# Exploring a minibinder against acyl-coenzyme A thioesterase 13

The target is acyl-coenzyme A thioesterase 13 from Trebouxiophyceae. Its site is a largely hydrophobic patch of strands bordered by loops.

Target sequence: MGTPEAGKLFLEALTGSGLEDIDLDHAPNFDTVALHTIRDIKATDGRVTCVLPVEARVQNRYNTLHGGCIATLVDVVGSAALVTQSERSGVSLHMSVEYLRPALSGDDVFIDAQVVKVGGLIATINVDLTSMNTGALIAQGKHIKFLSSKDKGIPRTPLVKTRSKL

Starting binder, 71 residues with three helices: SKSYPEELADELEEFLDEMMEENGGNSSPVMEQLIRRINVIISQLEDDDDEDDQELGRLLRKAMRRFRERN

In silico complex, binder last:
């Protein structure tokens, strides 16, 4: 079984959220480089929420939140929500993102990922992005994953984050 | 009565039926791409050395065939 604690730790470990002075030249992957400023990660059964400040590193040339970053948020925060209910992270079968409104430089974006259904084989997750400054819906994502028996899932211990702000 | 792999095969079939129903009883390009990706996974299971994986792969293949015969 997954747990809310595992979902939160998954997202913290992947992004490096809460770590001070991350060396971005030696960051382990794109998710850390792009998303390390995520804060206020909260997890419950089937749900993970967090906040991303729209700072320069995640902006496009128009100084709004990069569409690729939005897709990454759908992917990784949605996966964290799945981890709250499943030990297997699965493989992506389909991911879609509807881009509705820009998130402006300086905005805070609230990401709300919720498991719609998790079976033994297939999981579906919805992810909504909302501007905390205006309340506007920025984007809506859907992620369908196949839960392979060979997938060991996300390591729960000892690969979990080195530090937490809570 | 059903084994766990048989329950998983039923789940696949139900998922595909539900997607078809949500699309008015018709397939879509998204659904066809999902089916192609699922068929790759089924083949990997069928070809795996683990007998439990081989059984699951066979059962998922049968479920896919039942779905296709109806649709």
């Amino acid at each position: 079984m997954g747990t809310p604690e595992a979902g939160k730790l998954f997202l913290e470990a992947l992004t490096g959220s809460g770590l001070e002075d991350i060396d971005l030249d030696h960051a382990p992957n794109f998710d850390t480089v792009a998303l390390h400023t995520i804060r206020d990660i909260k997890a419950t059964d089937g749900r993970v929420t967090c906040v991303l400040p729209v700072e320069a590193r995640v902006q496009n040339r128009y100084n709004t939140l990069h569409g690729g970053c939005i897709a990454t948020l759908v992917d990784v925060v949605g996966s964290a929500a799945l981890v709250t209910q499943s030990e297997r992270s699965g493989v992506s079968l389909h991911m879609s993102v509807e881009y509705l409104r820009p998130a402006l430089s300086g905005d805070d974006v609230f990401i709300d990922a919720q498991v719609v259904k998790v079976g033994g084989l297939i999981a579906t997750i919805n992810v909504d992005l909302t501007s905390m400054n205006t309340g506007a819906l920025i984007a809506q994502g859907k992620h369908i994953k196949f839960l392979s028996s060979k997938d060991k899932g996300i390591p729960r211990t000892p690969l979990v984050k080195t530090r937490s702000k809570l | 009565s059903k084994s766990y792999p048989e329950e998983l095969a039923d789940e696949l079939e139900e998922f595909l039926d539900e997607m078809m129903e949500e699309n008015g009883g018709n397939s879509s390009p998204v659904m066809e791409q999902l089916i192609r990706r699922i068929n790759v996974i089924i083949s990997q299971l069928e070809d795996d050395d683990d007998e439990d994986d081989q059984e699951l792969g066979r059962l998922l293949r049968k479920a896919m065939r039942r779905f296709r015969e109806r649709n």

The target's strands contribute V91, S92, L93, H94, K117, I122, I144 and F146 to the site, and its loops add R88, G119, G120, L121, S149 and K150. Every structure and binding outcome here is a prediction from a modelled interface, not a measurement.

All substitutions are in the binder. Each mutant is made from, and compared with, the parent sequence, meaning the best design up to that point.

## I38Q+I41A

Q: What happens when two isoleucines in helix 2 become glutamine and alanine?

A: Predicted binding is greatly reduced. In the parent, I38 rests against target L93 and I41 against target F146, but the mutant cannot be placed reliably. Adding polarity and removing bulk probably spoil this hydrophobic contact, though their effects cannot be separated. The starting sequence stays.

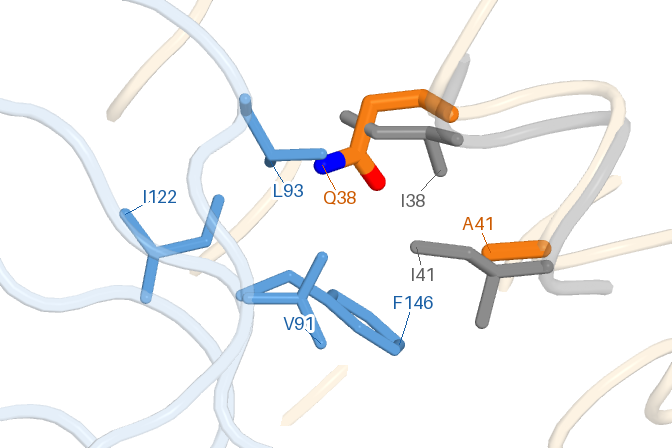
I38Q+I41A near target V91, L93, I122 and F146, with old side chains in gray, new ones in orange and target residues in blue. Throughout, dashed lines are the polar contacts of just the one model drawn; the description keeps to bonds found in a majority of the models.

## R37F

Q: How does an aromatic ring fare in place of arginine in helix 2?

A: R37F is predicted to be deleterious and is dropped. Both side chains lie against target L93, so the contacts do not explain the difference. Arginine's flexible stem and water-compatible tip may suit this spot better than a rigid ring.

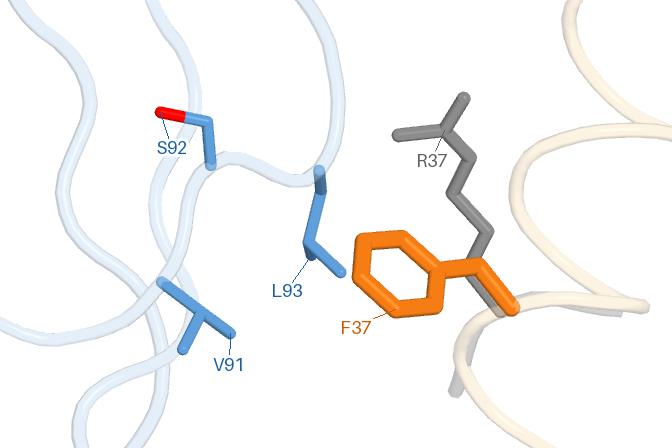
R37F beside target V91, S92 and L93.

## L8Q+E18I

Q: What comes of making one helix 1 position polar and another hydrophobic?

A: Predicted binding is essentially unchanged, so the parent sequence stands. Q8 keeps leucine's contact with target G120, adds a hydrogen bond to its backbone and reaches L121. E18 only grazes target K117, while I18 has no lasting partner. Elsewhere, binder M19 meets target I144 and binder E22 forms a salt bridge with target K142, but binder V30 and L34 lose target H94. These gains and losses may cancel.

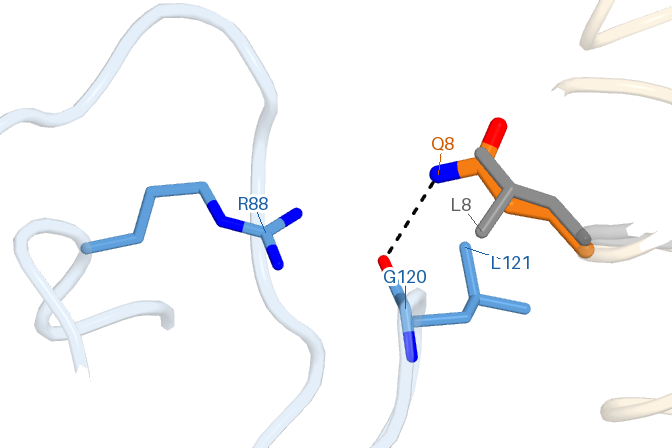
L8Q with target R88, G120 and L121.

## L12I+R37Q+I38Y

Q: What is the effect of these substitutions across helices 1 and 2?

A: The mutant is much less likely to bind, by the model, and is discarded. In the parent, L12 brushes target L121 and I122, while R37 and I38 both meet target L93. No dependable arrangement emerges for the mutant. Tyrosine may be too large for position 38, but the other substitutions could also contribute.

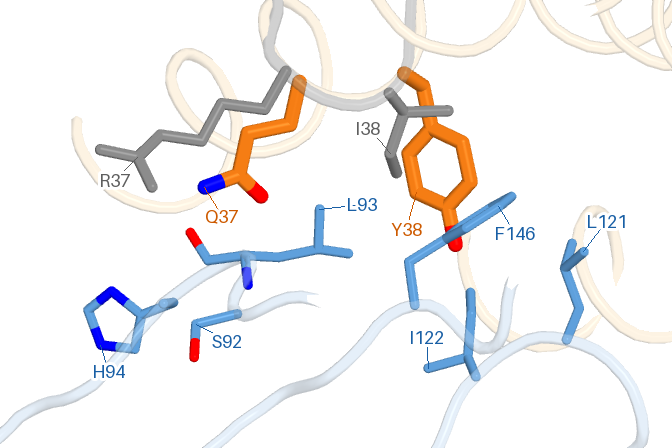
R37Q+I38Y, laid onto the parent's pose, near target S92, L93, H94 and F146.

## Y4D+E11V

Q: What if helix 1 gains an acid at position 4 and loses one at 11?

A: The pair is predicted to be strongly deleterious and is not kept. Y4 only skims target G120, but E11 fits against target G119, G120 and L121 and hydrogen-bonds to the backbone of G120, L121 and I122. Valine's side chain cannot make those bonds, a plausible reason why no convincing complex appears, although Y4D may share the blame.

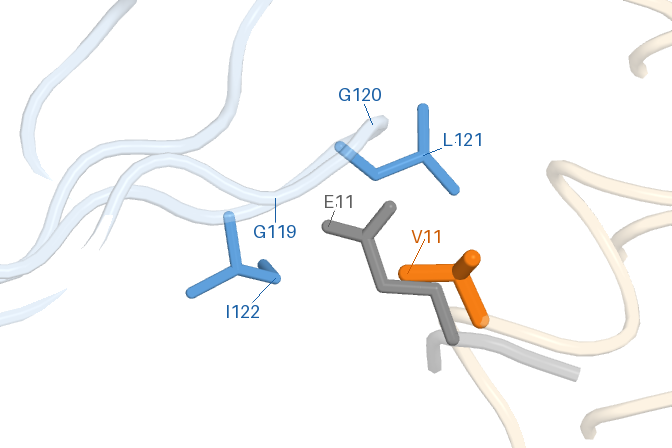
E11V at target G119, G120, L121 and I122.

## L12F+D50E+L60K

Q: How does the binder respond to a new ring, a longer acid and a lysine?

A: Predicted binding is sharply reduced, and the parent remains. There, L12 lightly touches target L121 and I122, L60 in helix 3 leans on target L121, and loop residue D50 has no regular partner. The mutant's placement is uncertain. Crowding at 12 or a charge in hydrophobic surroundings at 60 could be responsible.

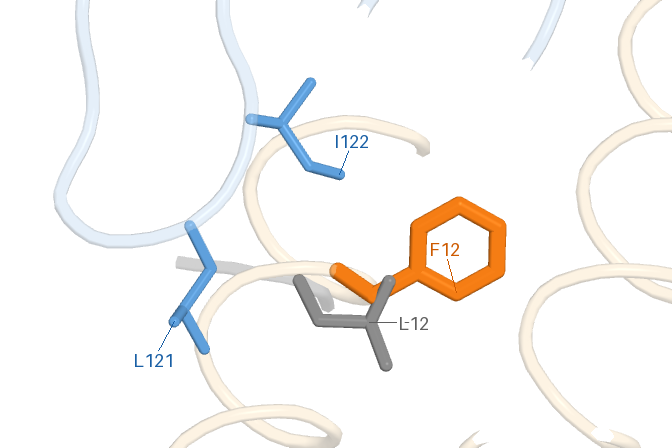
L12F next to target L121 and I122.

## L34I

Q: Does exchanging leucine for its isomer in helix 2 matter?

A: L34I is predicted to be beneficial, and this mutant becomes the parent sequence. Both residues contact target L93 and H94, so no new partner explains the gain. Isoleucine branches closer to the backbone and may fit the same surface more snugly.

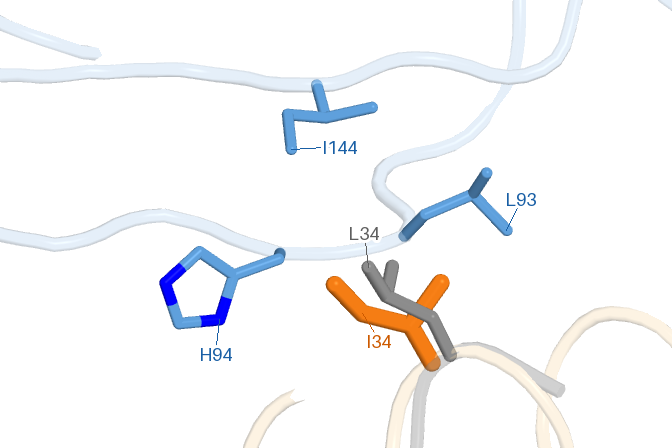
L34I with target L93, H94 and I144.

## F15L

Q: What follows when a helix 1 phenylalanine becomes leucine?

A: By the model, F15L is far less likely to bind, so F15 stays. Its ring spans target I122 and I144, whereas leucine reaches only I122. Hydrophobic character alone seems insufficient here, and the ring's breadth probably matters.

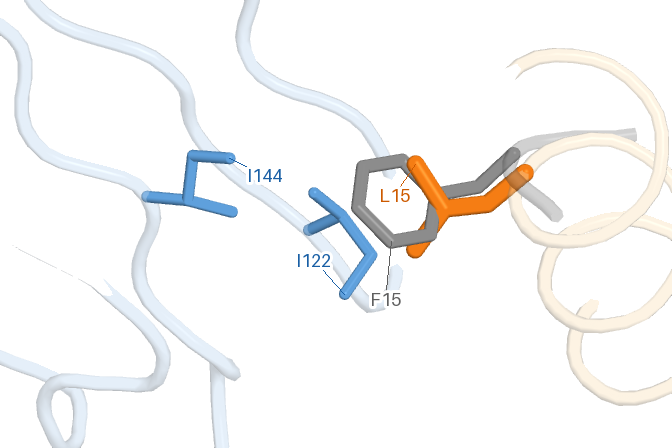
F15L facing target I122 and I144.

## E18K

Q: What does reversing this charge in helix 1 do?

A: E18K is predicted to be about neutral and is not adopted. Glutamate has only marginal contact with target K117, and lysine makes no persistent contact. A flexible lysine can presumably turn toward solvent and avoid the like charge.

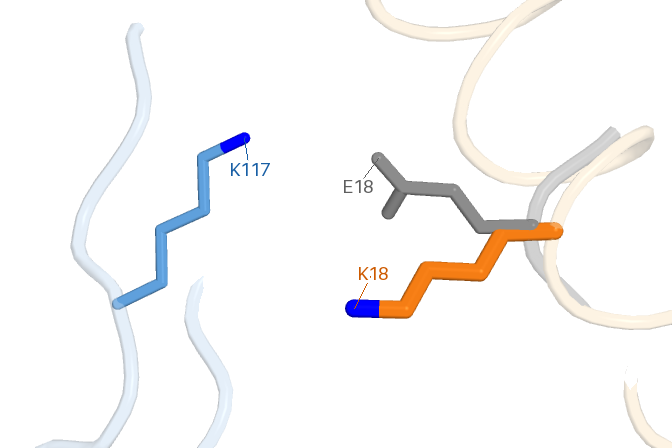
E18K near target K117.

## L8K+F15M+I38L

Q: How do these substitutions in helices 1 and 2 fare together?

A: Predicted binding is greatly reduced, and none is carried forward. In the parent, L8 meets target G120, F15 covers target I122 and I144, and I38 meets target L93. The mutant has no trustworthy docking position. Losing the ring is a reasonable suspect given F15L, but this combination isolates no cause.

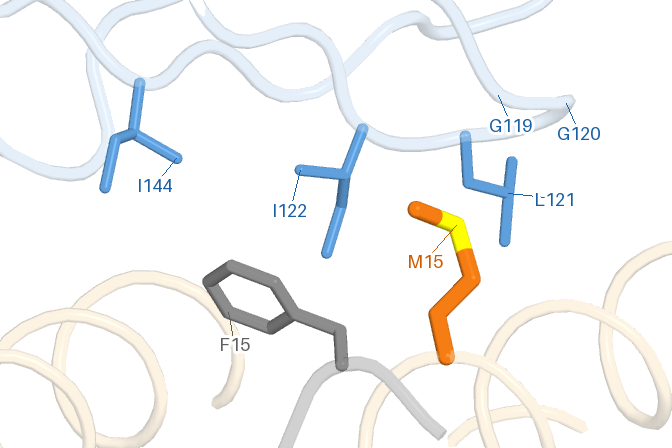
F15M near the target's G119–L121 loop, I122 and I144.

## E11K+L12F+I38R

Q: What happens when two positive side chains and a phenylalanine are introduced?

A: The combination is predicted to be severely deleterious and is set aside. The model cannot settle on a complex. Lysine cannot accept the hydrogen bonds that E11 probably receives from the target's G120–I122 backbone, and arginine brings charge to where I38 meets target L93. Phenylalanine adds bulk where L12 skims target L121 and I122. Any of these could contribute.

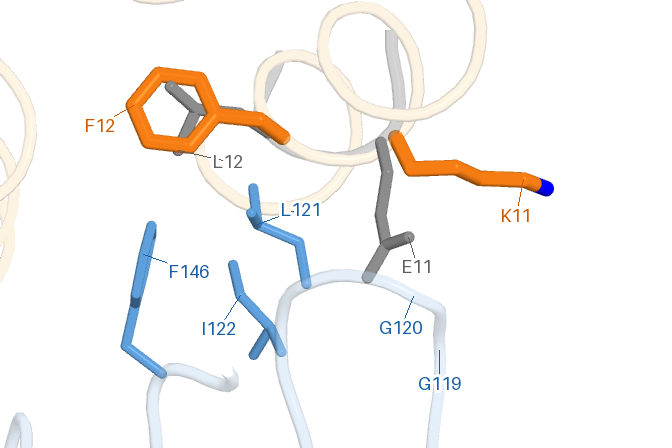
E11K+L12F, superimposed on the parent's pose, with target G119, G120, L121 and I122.

## E11M

Q: How does methionine compare with glutamate at this helix 1 position?

A: E11M makes binding much less likely, by the model, and E11 is retained. Methionine has similar reach but lacks the carboxylate that bonds to the target's G120–I122 backbone, and no reliable complex results. This single substitution suggests that the loop needs a polar partner more than it needs space filled.

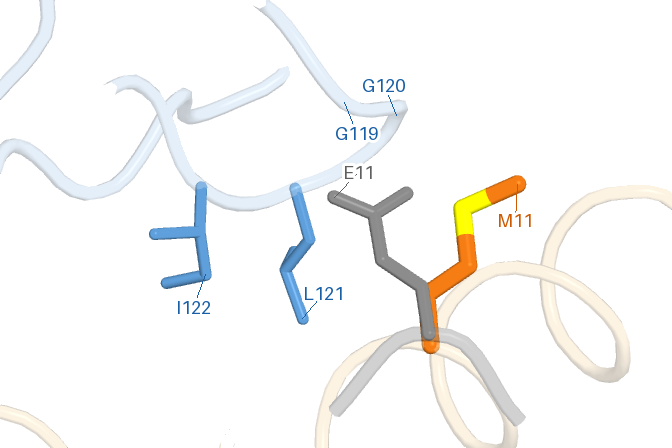
E11M against target G119, G120, L121 and I122.

## E11Q

Q: What about glutamine, the amide counterpart of glutamate?

A: Predicted binding is reduced, though less than with methionine, and the parent stands. Q11 keeps a hydrogen bond to the backbone of target G120 but loses those to L121 and I122, along with the close fit against the loop. A charged group with two acceptor oxygens likely suits a run of backbone NH groups better than a neutral amide does.

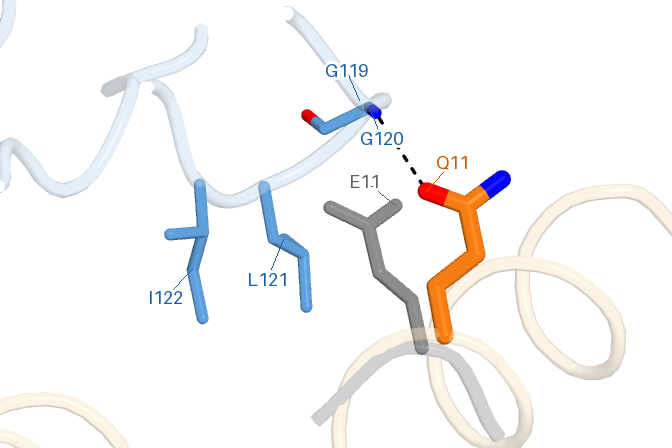
E11Q alongside target G119, G120, L121 and I122.

## F15I+L60Y

Q: What if helix 1 gives up a ring and helix 3 acquires one?

A: The pair is predicted to be highly deleterious and is dropped. In the parent, F15 bridges target I122 and I144, while L60 now only brushes target L121 and F146. The mutant's position on the target is unresolved. The result fits a need for phenylalanine at 15, although tyrosine's bulk at 60 may also matter.

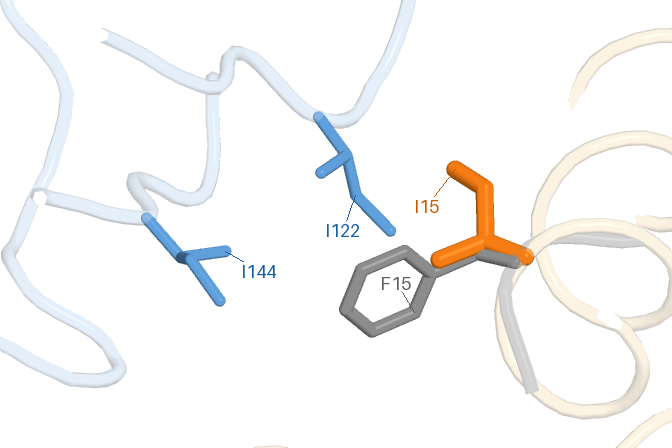
F15I, overlaid on the parent's pose, with target I122 and I144.

## Q33A

Q: What does trimming this helix 2 glutamine to alanine do?

A: Q33A leaves predicted binding roughly unchanged and is not kept. Neither residue consistently touches the target, which probably explains the tolerance.

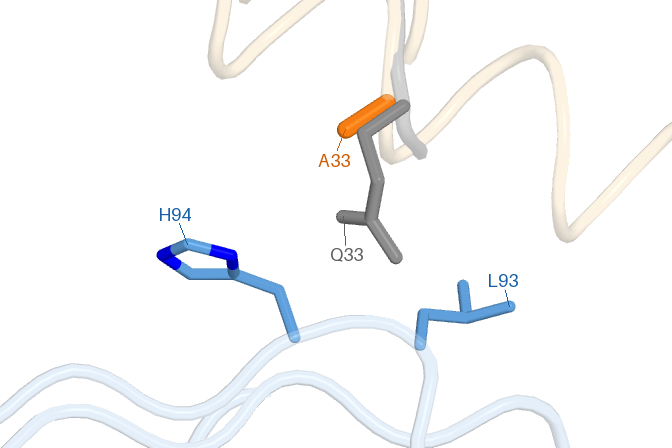
Q33A near target L93 and H94.

## V30T+I38L

Q: How do two substitutions that preserve size in helix 2 fare?

A: Predicted binding is improved, and both enter the parent sequence. T30 sits against target H94 as valine does, while L38 keeps isoleucine's contact with target L93 and also reaches F146. Binder L60 settles against F146 too, although binder I34 loses target L93. Better coverage of the F146 ring may explain the gain, but neither substitution is tested alone.

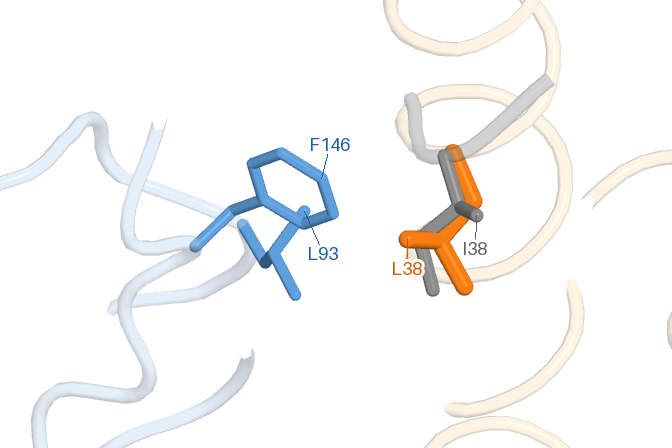
I38L with target L93 and F146.

## N39D+I41L+F67W

Q: What results from two substitutions in helix 2 and one in helix 3?

A: This mutant is more likely to bind, by the model, and becomes the parent sequence. Where I41 contacts target F146, L41 contacts both V91 and F146, and binder L45 also comes to rest on F146. Positions 39 and 67 have no steady target partner before or after. Broader hydrophobic packing is a plausible cause, though indirect effects of N39D or F67W cannot be excluded.

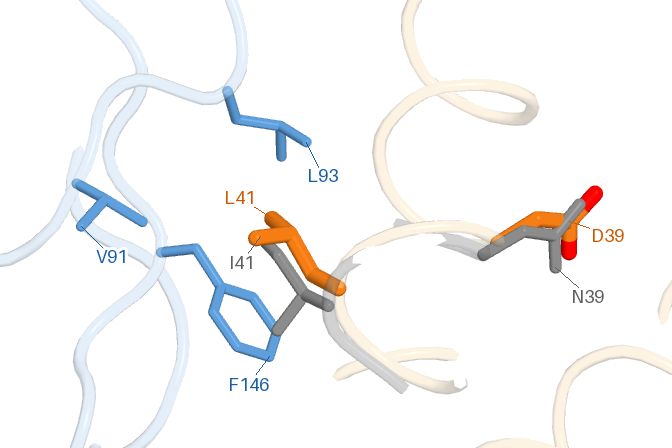
I41L+N39D near target V91, L93 and F146.

## L8Y+E11Q

Q: What happens when glutamine at 11 is paired with tyrosine at 8?

A: Predicted binding is greatly reduced, so the parent is retained. Y8 touches target G120 as leucine does. Q11 hydrogen-bonds to the backbone of target G120 and L121 but loses glutamate's bond to I122 and its packing along the loop. Binder D48 gains packing against target K150. The earlier E11Q result implicates glutamine, while tyrosine's share is unknown.

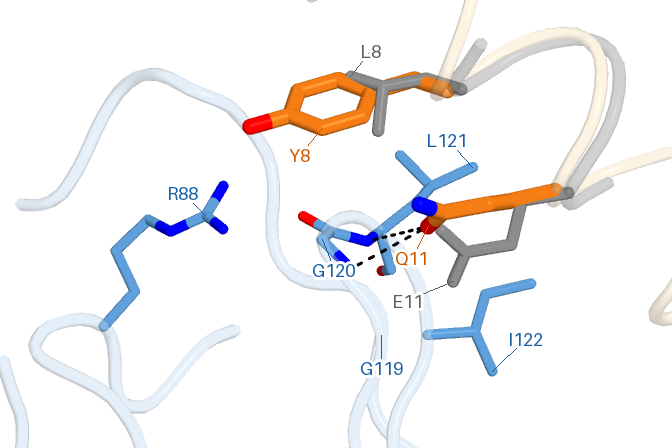
L8Y+E11Q with target R88, G119, G120, L121 and I122.

## The resulting design

The best design carries V30T+L34I+I38L+N39D+I41L+F67W. Its predicted binding is greatly improved over the start, and its interface is modelled with confidence.

Final sequence: SKSYPEELADELEEFLDEMMEENGGNSSPTMEQIIRRLDVLISQLEDDDDEDDQELGRLLRKAMRRWRERN

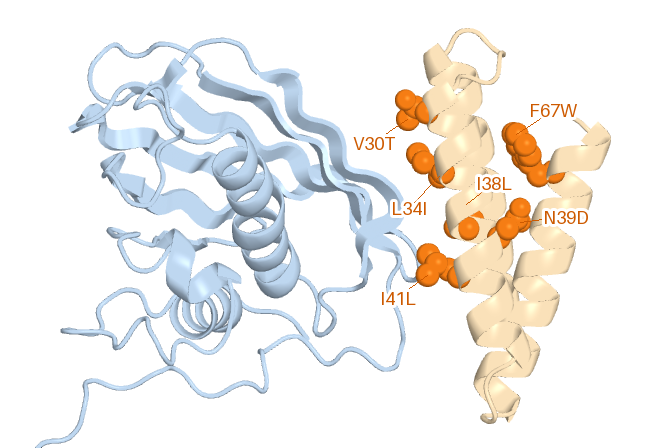
The whole final complex, with the target in pale blue, the binder in pale orange and side chains that differ from the start as orange spheres.

## What this target wants from a binder

The predictions favor two anchors on helix 1: glutamate at 11, bonding to the target's G120–I122 backbone, and phenylalanine at 15, covering target L93, I122 and I144 in the final complex.

On helix 2, they favor medium-sized hydrophobic side chains, and branching appears to matter. In the final model, I34 meets target L93 and H94, while L38 and L41, each introduced alongside other substitutions, together cover target V91, L93 and F146. Binder L45 and L60 also surround F146.

Polar residues complete the modelled interface. T30 rests on target H94, and R37, preferred over phenylalanine, lies on target L93 and hydrogen-bonds to the S92 backbone. D48 and D53 form salt bridges with target K150, though neither is tested by substitution. E18 pairs with target K117, but positions 18 and 33 appear tolerant in the mutants tried.

The predictions argue against replacing E11, even with glutamine, or shrinking F15. Less certainly, because the evidence comes from combined substitutions, they disfavor polar, charged or bulky residues at 38 and 60, alanine at 41, and replacing L12.